# Shaping a nanobody against a DUF7079 protein

Our target is a DUF7079 family protein from Burkholderia sp. Ac-20379, possibly just one domain of it. The site is a group of helices and their neighboring loops, offering a mix of hydrophobic and charged side chains.

Here is the target: MRSARSGGLSDLNTPMNTATREFVWAIMSEFFVDTEIDYDAEAAKLARFPEDALRTIFFEDVAPVCGPNLLTPIPPIWLGFDTRALVAAIHLQRAKCERSLTSRLRHRAAVCYYRLRLGGVWKDVAAALERARPPAP

And here is our starting nanobody, the binder: EVQLQASGGGLVQAGGSLRLSCAASRSTLDFFFMGWYRQAPGKQRELVASILDSGITYYPDSVKGRFAISRDNAENTVYLQMNSLKPEDTAVYYCNTDLGRRNNFWGQGTQVTVSS

Modelled complex:
């Protein structure tokens, strides 16, 4: 009787299988390099995904790994992140949080910190996503 | 600067197959992102296949299982294999690449027309 509601919510979360999530991580890392980035070009690659899901991924998955690059006086990454190393680092961080309360607490603190420090970067990303979003059917 | 030459389009019956090619003027090993987009008249351009330097691929649900992107680094060419084609796949197809610094580079489009 009432499974259609659950299926709808699952459908919004289901399109982010592992390969798709790794694609999103790699594209999002481009917003953390210290060089001029074509925000519209990168956001266009992501615009089909729900903005709330992208915001969560940005702050919870990508920023804890890539955020230090933007917040050091001399950022070491200005051409682009090594995609394989980036994906591996995010998977490792997620696995640590699954196994350790201390890691979860440290991660939550990091997420809070990056939401404060990188909110402006996210605002620019969100504006580019809005510009790239397909018209409603 | 990268020059991209897309080819392989044409007219095909529904259920048929086509393989698009995108020849690059420099080594495809240098590319962060290689993708195929399509644009039908009156619609926005949409990404239909991509492959990253890491080998990670992405396909939207509309083409997943029917389209396959690949690269041949010896030929500096990226391919899009399109199977089980439908009339809604009719569009101009463009290849695109990103070196991981800033600018996107685009090939000229190749027309794919799928008749019912």
């Amino acid at each position: 009787m009432r499974s259609a509601r659950s299926g709808g919510l699952s459908d919004l979360n289901t399109p982010m299988n592992t390969a798709t999530r790794e694609f999103v991580w790699a594209i999002m890392s481009e917003f953390f390099v210290d060089t001029e980035i074509d925000y519209d070009a990168e956001a266009a690659k992501l615009a089909r995904f729900p903005e709330d899901a992208l915001r969560t991924i940005f702050f919870e998955d990508v920023a804890p790994v890539c955020g230090p690059n933007l917040l050091t006086p001399i950022p070491p990454i200005w051409l682009g992140f090594d995609t394989r190393a980036l994906v591996a680092a995010i998977h490792l961080q997620r696995a640590k949080c699954e196994r350790s309360l201390t890691s979860r607490l440290r991660h939550r603190a990091a997420v809070c910190y990056y939401r404060l420090r990188l909110g402006g970067v996210w605002k620019d990303v969100a504006a580019a996503l809005e510009r790239a979003r397909p018209p409603a059917p | 600067e990268v020059q991209l030459q897309a080819s392989g389009g044409g007219l095909v019956q529904a259920g048929g197959s086509l393989r698009l090619s995108c020849a690059a003027s420099r080594s495809t090993l240098d590319f962060f992102f290689m993708g195929w987009y399509r644009q039908a008249p009156g619609k926005q351009r949409e990404l239909v296949a991509s492959i990253l330097d890491s080998g990670i691929t992405y396909y939207p649900d509309s083409v997943k299982g029917r389209f396959a992107i690949s690269r041949d680094n010896a030929e500096n060419t990226v391919y899009l294999q399109m199977n089980s084609l439908k009339p809604e796949d009719t569009a101009v197809y463009y290849c695109n690449t990103d070196l991981g610094r800033r600018n996107n580079f685009w090939g000229q489009g190749t027309q794919v027309t799928v008749s019912s």

Numbering runs sequentially along each chain and follows no antibody scheme. Every structure and binding outcome you will meet is computed, and none is measured. Each trial changes the best design so far, which we call the template, and is compared with it.

## CDR3 and the charged patch

Trial 1 changes D to E at position 98, in the binder's CDR3. The aspartate forms a salt bridge with target K45, close to the like charge of target E42. This change is predicted to improve binding, and the variant becomes our template.

The glutamate keeps the bridge, though it now lies near target E30 as well as E42. Binder P60 gains contact with target R48, binder R101 moves from target L79 to E30 and G80, and binder R102 loses its bridge to target E36. The longer side chain may let the loop settle differently while still reaching K45.

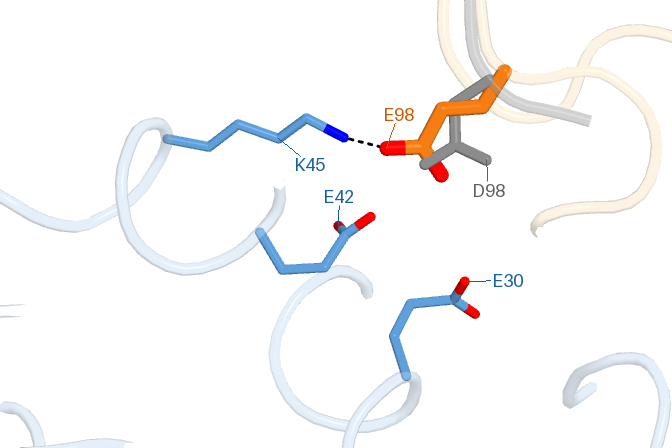
D to E at position 98, with the old side chain in gray, the new one in orange, and target E30, E42 and K45 in blue. Each close-up shows one of several predicted models, with close polar atoms joined by dashes; a bond that most other predictions lack is treated as absent in the text.

## CDR1, CDR2 and the surface around target F23

Trial 2 changes F to N at position 33 and S to H at position 54. Binder F33, in CDR1, rests on target F23 and K45, while binder S54, in CDR2, meets target T83 and R84. In this variant, the predicted bond with the target is far weaker than in the template. No reliable pose emerges. Losing a hydrophobic ring or crowding a small site could each be responsible.

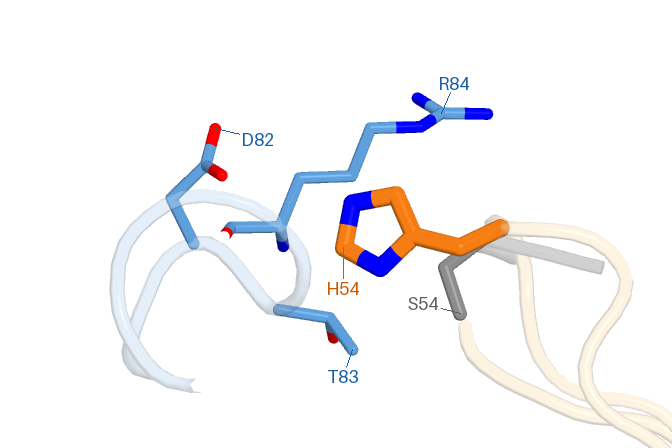
S to H at position 54, overlaid on the earlier pose beside target D82, T83 and R84.

Trial 3 changes I to Y at position 56 and returns E to D at position 98. Binder I56 lies against target E22 and F23, and binder E98 pairs with target K45. So here's the deal: this variant is predicted to bind much worse. Its placement is uncertain. Since the starting design docks with D98, suspicion falls on the tyrosine, which may fit poorly in the isoleucine's space.

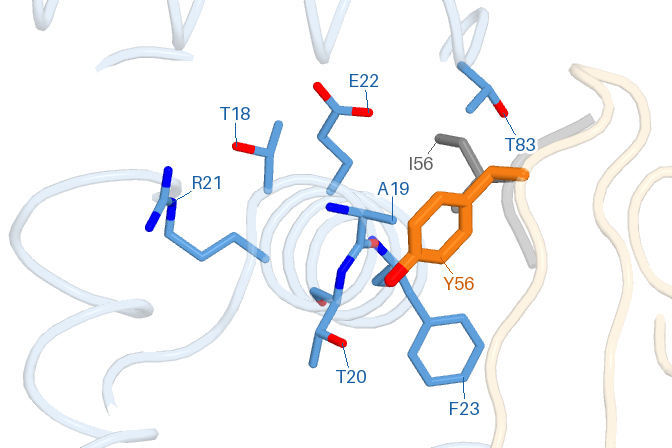
I to Y at position 56, overlaid on the earlier pose near target A19, E22, F23 and T83.

Trial 4 changes I to F at position 56 and R to N at position 101. The isoleucine, again, touches target E22 and F23. The arginine bridges to target E30, contacts G80, and hydrogen bonds to T83 and the F81 backbone. The pair is expected to impair binding severely, leaving no trustworthy complex. Another ring at 56 may be awkward, but asparagine also removes charge and reach, so we cannot separate the two.

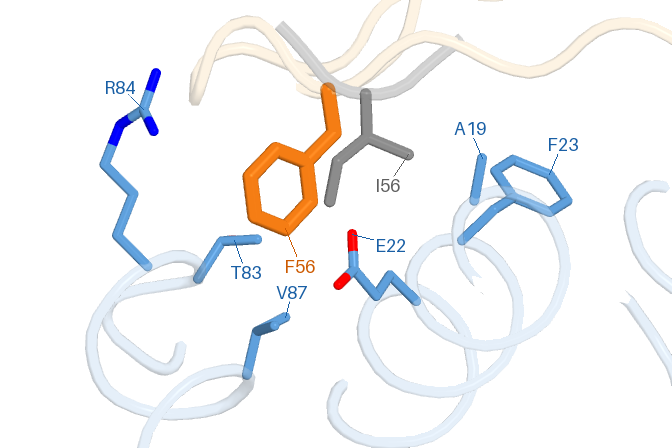
I to F at position 56, among target E22, F23, T83 and V87.

Trial 5 changes S to A at position 50 and D to Y at position 53, both in CDR2. The serine only grazes target F23, and the aspartate hydrogen bonds to target T83. The modelled bond is weaker than the template's. Alanine now sits against F23, but tyrosine finds no stable partner. The lost hydrogen bond is a plausible cost, though neither change is tested alone.

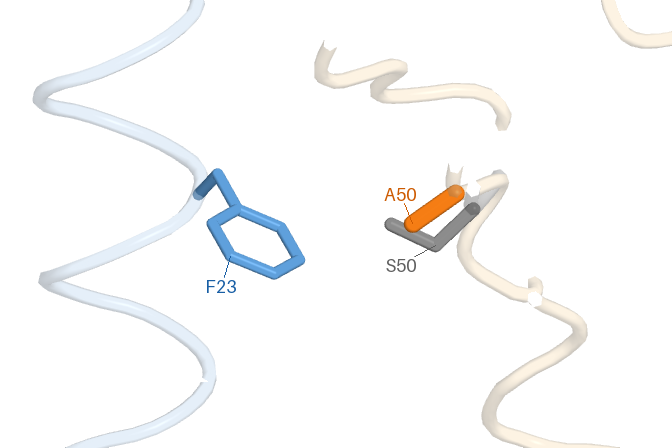
S to A at position 50, beside target F23.

Trial 6 changes L to I at position 52, where the binder's leucine leans on target F23. Here, the prediction is worse binding. Isoleucine still touches F23, so the contacts do not explain it. Perhaps branching closer to the backbone spoils the fit.

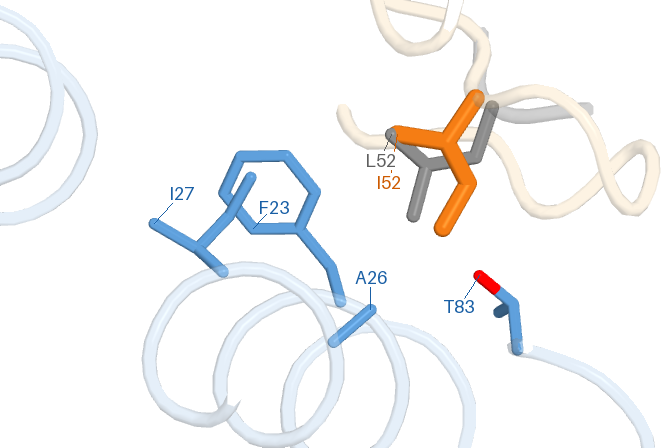
L to I at position 52, with target F23, A26, I27 and T83.

## The CDR3 arginines and the other loops

Trial 7 changes R to V at position 101 and R to P at position 102. Binder R101 holds target E30, G80, F81 and T83. Binder R102 lies along target T35 and L79 and hydrogen bonds to the backbone of W78 and L79. These changes are predicted to impair binding heavily, and no dependable pose remains. Both charges and their side-chain hydrogen bond donors are gone, and proline may also bend the loop.

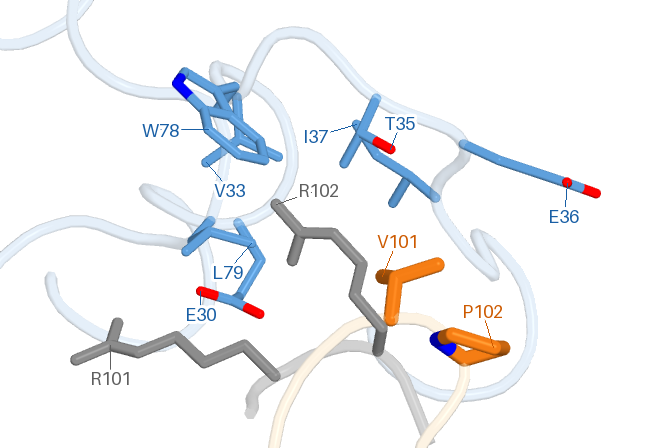
R to V at position 101 and R to P at position 102, overlaid on the earlier pose near target E30, T35, W78 and L79.

Trial 8 changes L to F at position 52, which touches target F23, and R to K at position 101, which bridges to target E30 among its other contacts. The computed bond is weaker than in the template.

The new ring reaches target F23, A26, I27 and T83. The lysine keeps the E30 bridge and touches target V33, but drops the arginine's hydrogen bonds, while binder R102 gains target E36. Meanwhile binder F32 loses target I27, binder D53 loses T83, and binder I56 loses F23. Added contacts in one place seem to come at their neighbors' expense.

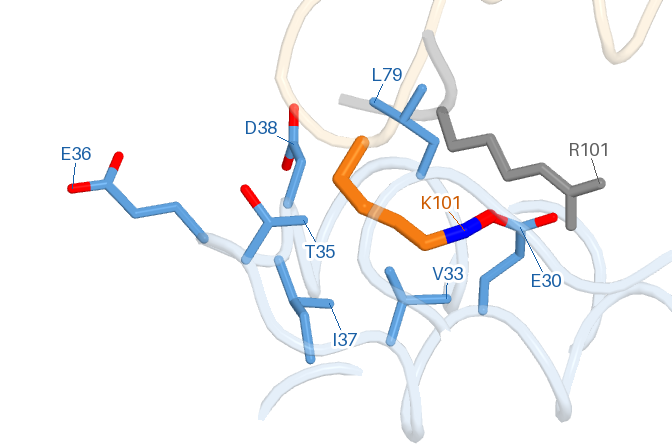
R to K at position 101, with the old binder overlaid on the new pose near target E30, V33 and E36.

Trial 9 changes F to R at position 33, replacing the ring that rests on target F23 and K45. The deal here is much worse predicted binding, with no convincing placement. Arginine probably suits neither neighbor: it gives up hydrophobic packing on F23 and brings a positive charge toward K45.

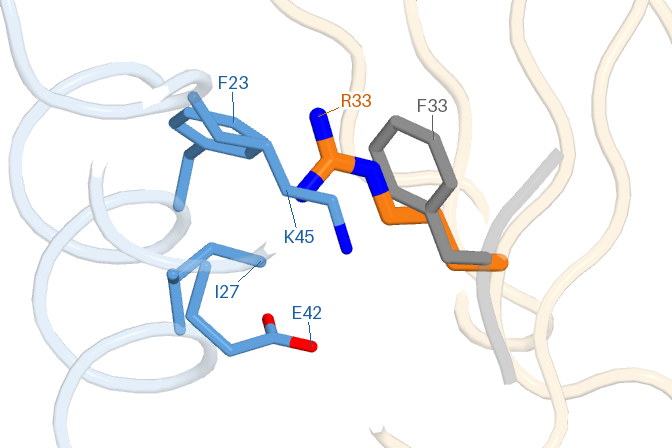
F to R at position 33, overlaid on the earlier pose with target F23, I27, E42 and K45.

Trial 10 changes R to Y at position 102, the binder arginine that touches target T35 and L79 and bonds to the W78 and L79 backbone. This is expected to impair binding greatly, and the complex becomes uncertain. A stiff, neutral ring likely cannot reproduce those hydrogen bonds beside such an acidic surface.

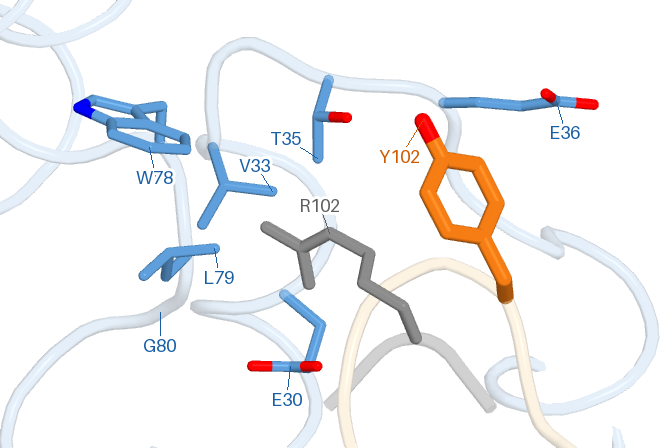
R to Y at position 102, overlaid on the earlier pose near target T35, E36, W78 and L79.

Trial 11 changes S to N at position 54, where the binder meets target T83 and R84. The predicted bond is far weaker than the template's, and no clear pose appears. As with the histidine in trial 2, the side chain has grown, which suggests there is little spare room.

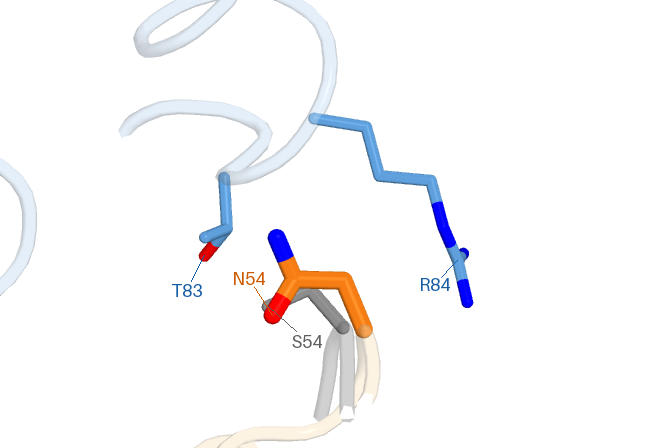
S to N at position 54, overlaid on the earlier pose beside target T83 and R84.

## CDR2 and CDR3, from target A19 to L79

Trial 12 changes T to L at position 57 and G to R at position 100. The threonine just brushes target A19, and the glycine just brushes target L79. So here's the deal: this variant is predicted to bind better, and it becomes the template, carrying E98 along.

Both new residues still only skim the same partners. Binder R101 even gives up target E30 and G80, and now rests on L79. The contacts do not explain the gain, though extra positive charge near an acidic surface might help.

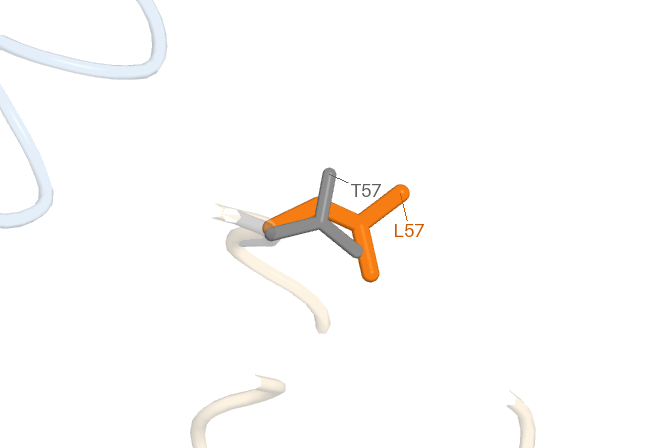
T to L at position 57, with no target residue close enough to draw.

Trial 13 changes I to T at position 56, against target E22 and F23, and R to G at position 101, against target L79. Together they are predicted to impair binding severely, with no credible docking. Threonine offers less hydrophobic surface and glycine removes a side chain, so either could matter.

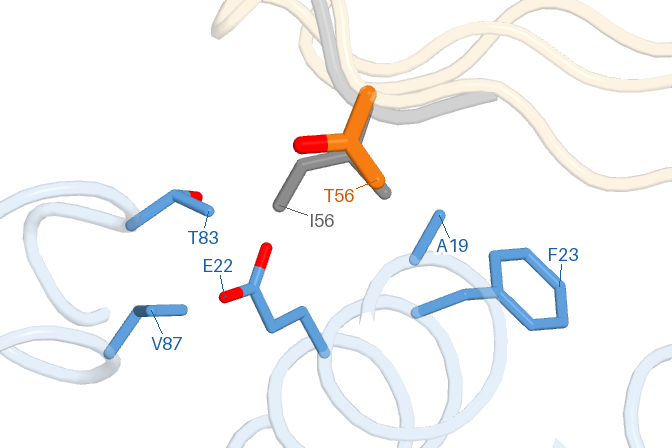
I to T at position 56, overlaid on the earlier pose near target E22, F23 and T83.

Trial 14 changes only R to G at position 101, again removing the side chain on target L79. The modelled bond is about as strong as in the template, which we keep. Glycine scarcely reaches L79, so this arginine looks dispensable here. That points to threonine 56 as the trouble in trial 13.

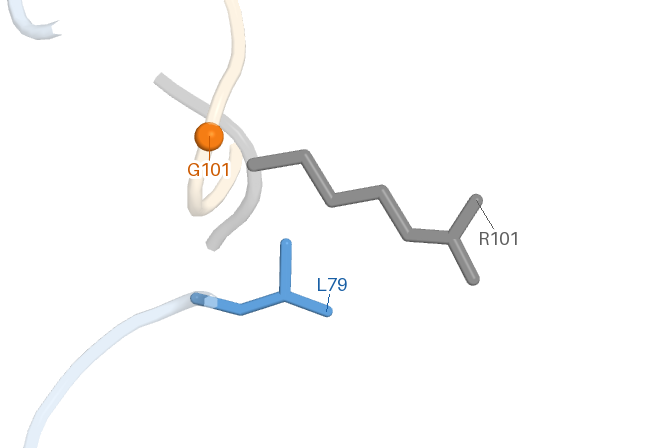
R to G at position 101, beside target L79.

Trial 15 changes F to Y at position 32 and Y to K at position 58. Binder F32, in CDR1, lies on target I27 and E30. Binder Y58 spans target T20, F23, R48 and F49 and hydrogen bonds to R48. This variant is expected to bind far worse, and its pose is unresolved. Lysine may be repelled by R48, or the new hydroxyl at 32 may not fit.

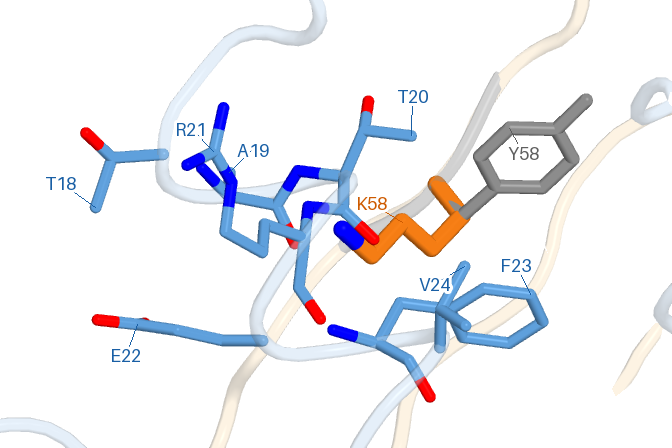
Y to K at position 58, overlaid on the earlier pose near target T20, F23 and V24.

Trial 16 changes Y to V at position 58, replacing that same broad contact with target T20, F23, R48 and F49. This makes little difference to predicted binding, and the template stays. Valine keeps only F23. However, binder S50 gains target F23, binder I56 gains target A19, and framework Q44 bonds to the backbone of target R133, which may compensate.

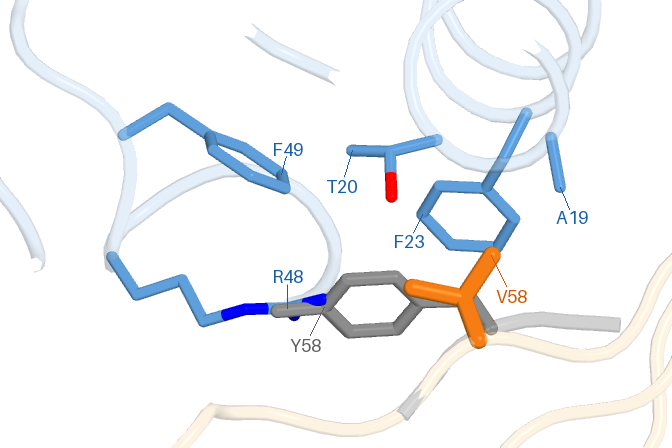
Y to V at position 58, with target T20, F23, R48 and F49.

Trial 17 changes L to I at position 99 and N to G at position 103, two CDR3 residues with no lasting target contact. The predicted bond is stronger than in the template, so both changes are carried forward.

Neither new residue settles on the target. But binder R100 now bridges to target E30, contacts G80 and hydrogen bonds to the F81 backbone, while binder R102 lets go of E30. The pair probably reshapes the loop, and we cannot credit either alone.

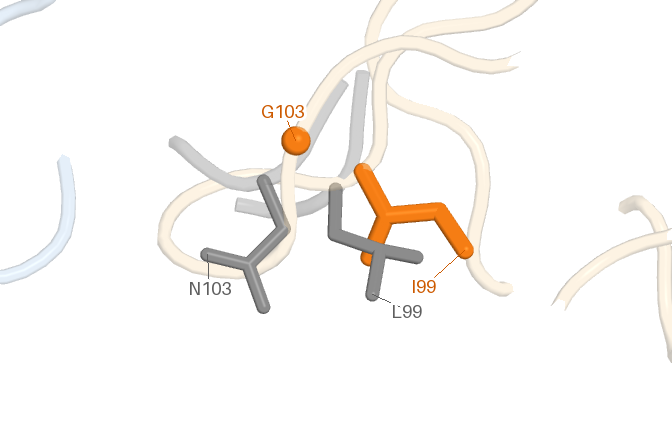
L to I at position 99 and N to G at position 103, with no target residue close enough to draw.

## The interface as a whole

The best design comes from trial 17 and carries L57, E98, I99, R100 and G103. Its modelled interface is confident, and it is predicted to bind far better than our starting nanobody.

Here is its sequence: EVQLQASGGGLVQAGGSLRLSCAASRSTLDFFFMGWYRQAPGKQRELVASILDSGILYYPDSVKGRFAISRDNAENTVYLQMNSLKPEDTAVYYCNTEIRRRGNFWGQGTQVTVSS

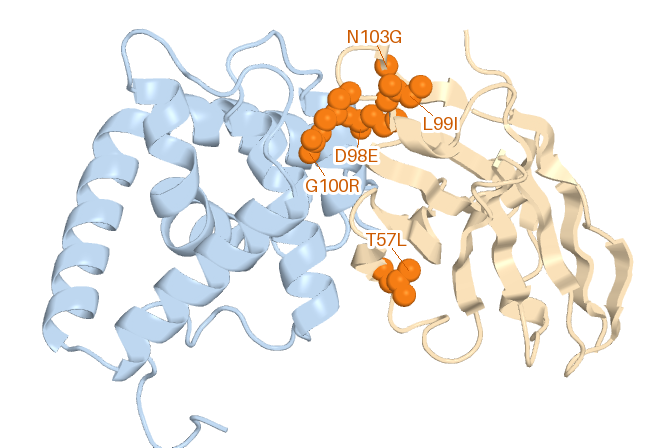
The final complex, with the target in pale blue, the binder in pale orange, and side chains that differ from the start as orange spheres.

So what does this target want? The predictions favor hydrophobic cover for target F23, from binder F33, L52 and I56, with binder F32 on neighboring I27. Shape seems to matter: keep leucine at 52 and isoleucine at 56, and avoid arginine at 33 and aromatic or polar replacements at 56. Binder position 58 accepts tyrosine or valine. Beside target T83, the favored designs keep a hydrogen bonding aspartate at binder position 53 and a small serine at 54.

In CDR3, the predictions favor glutamate at 98 facing target K45, and an arginine reaching target E30 and the F81 backbone, a role that ends up with binder R100. Binder R101 looks expendable in the one template with R100 where we test it, whereas replacing R102 fares badly in the earlier template. Favor changes that leave the cluster around F23 intact, and remember that CDR3 residues away from the target may still decide how their neighbors meet it.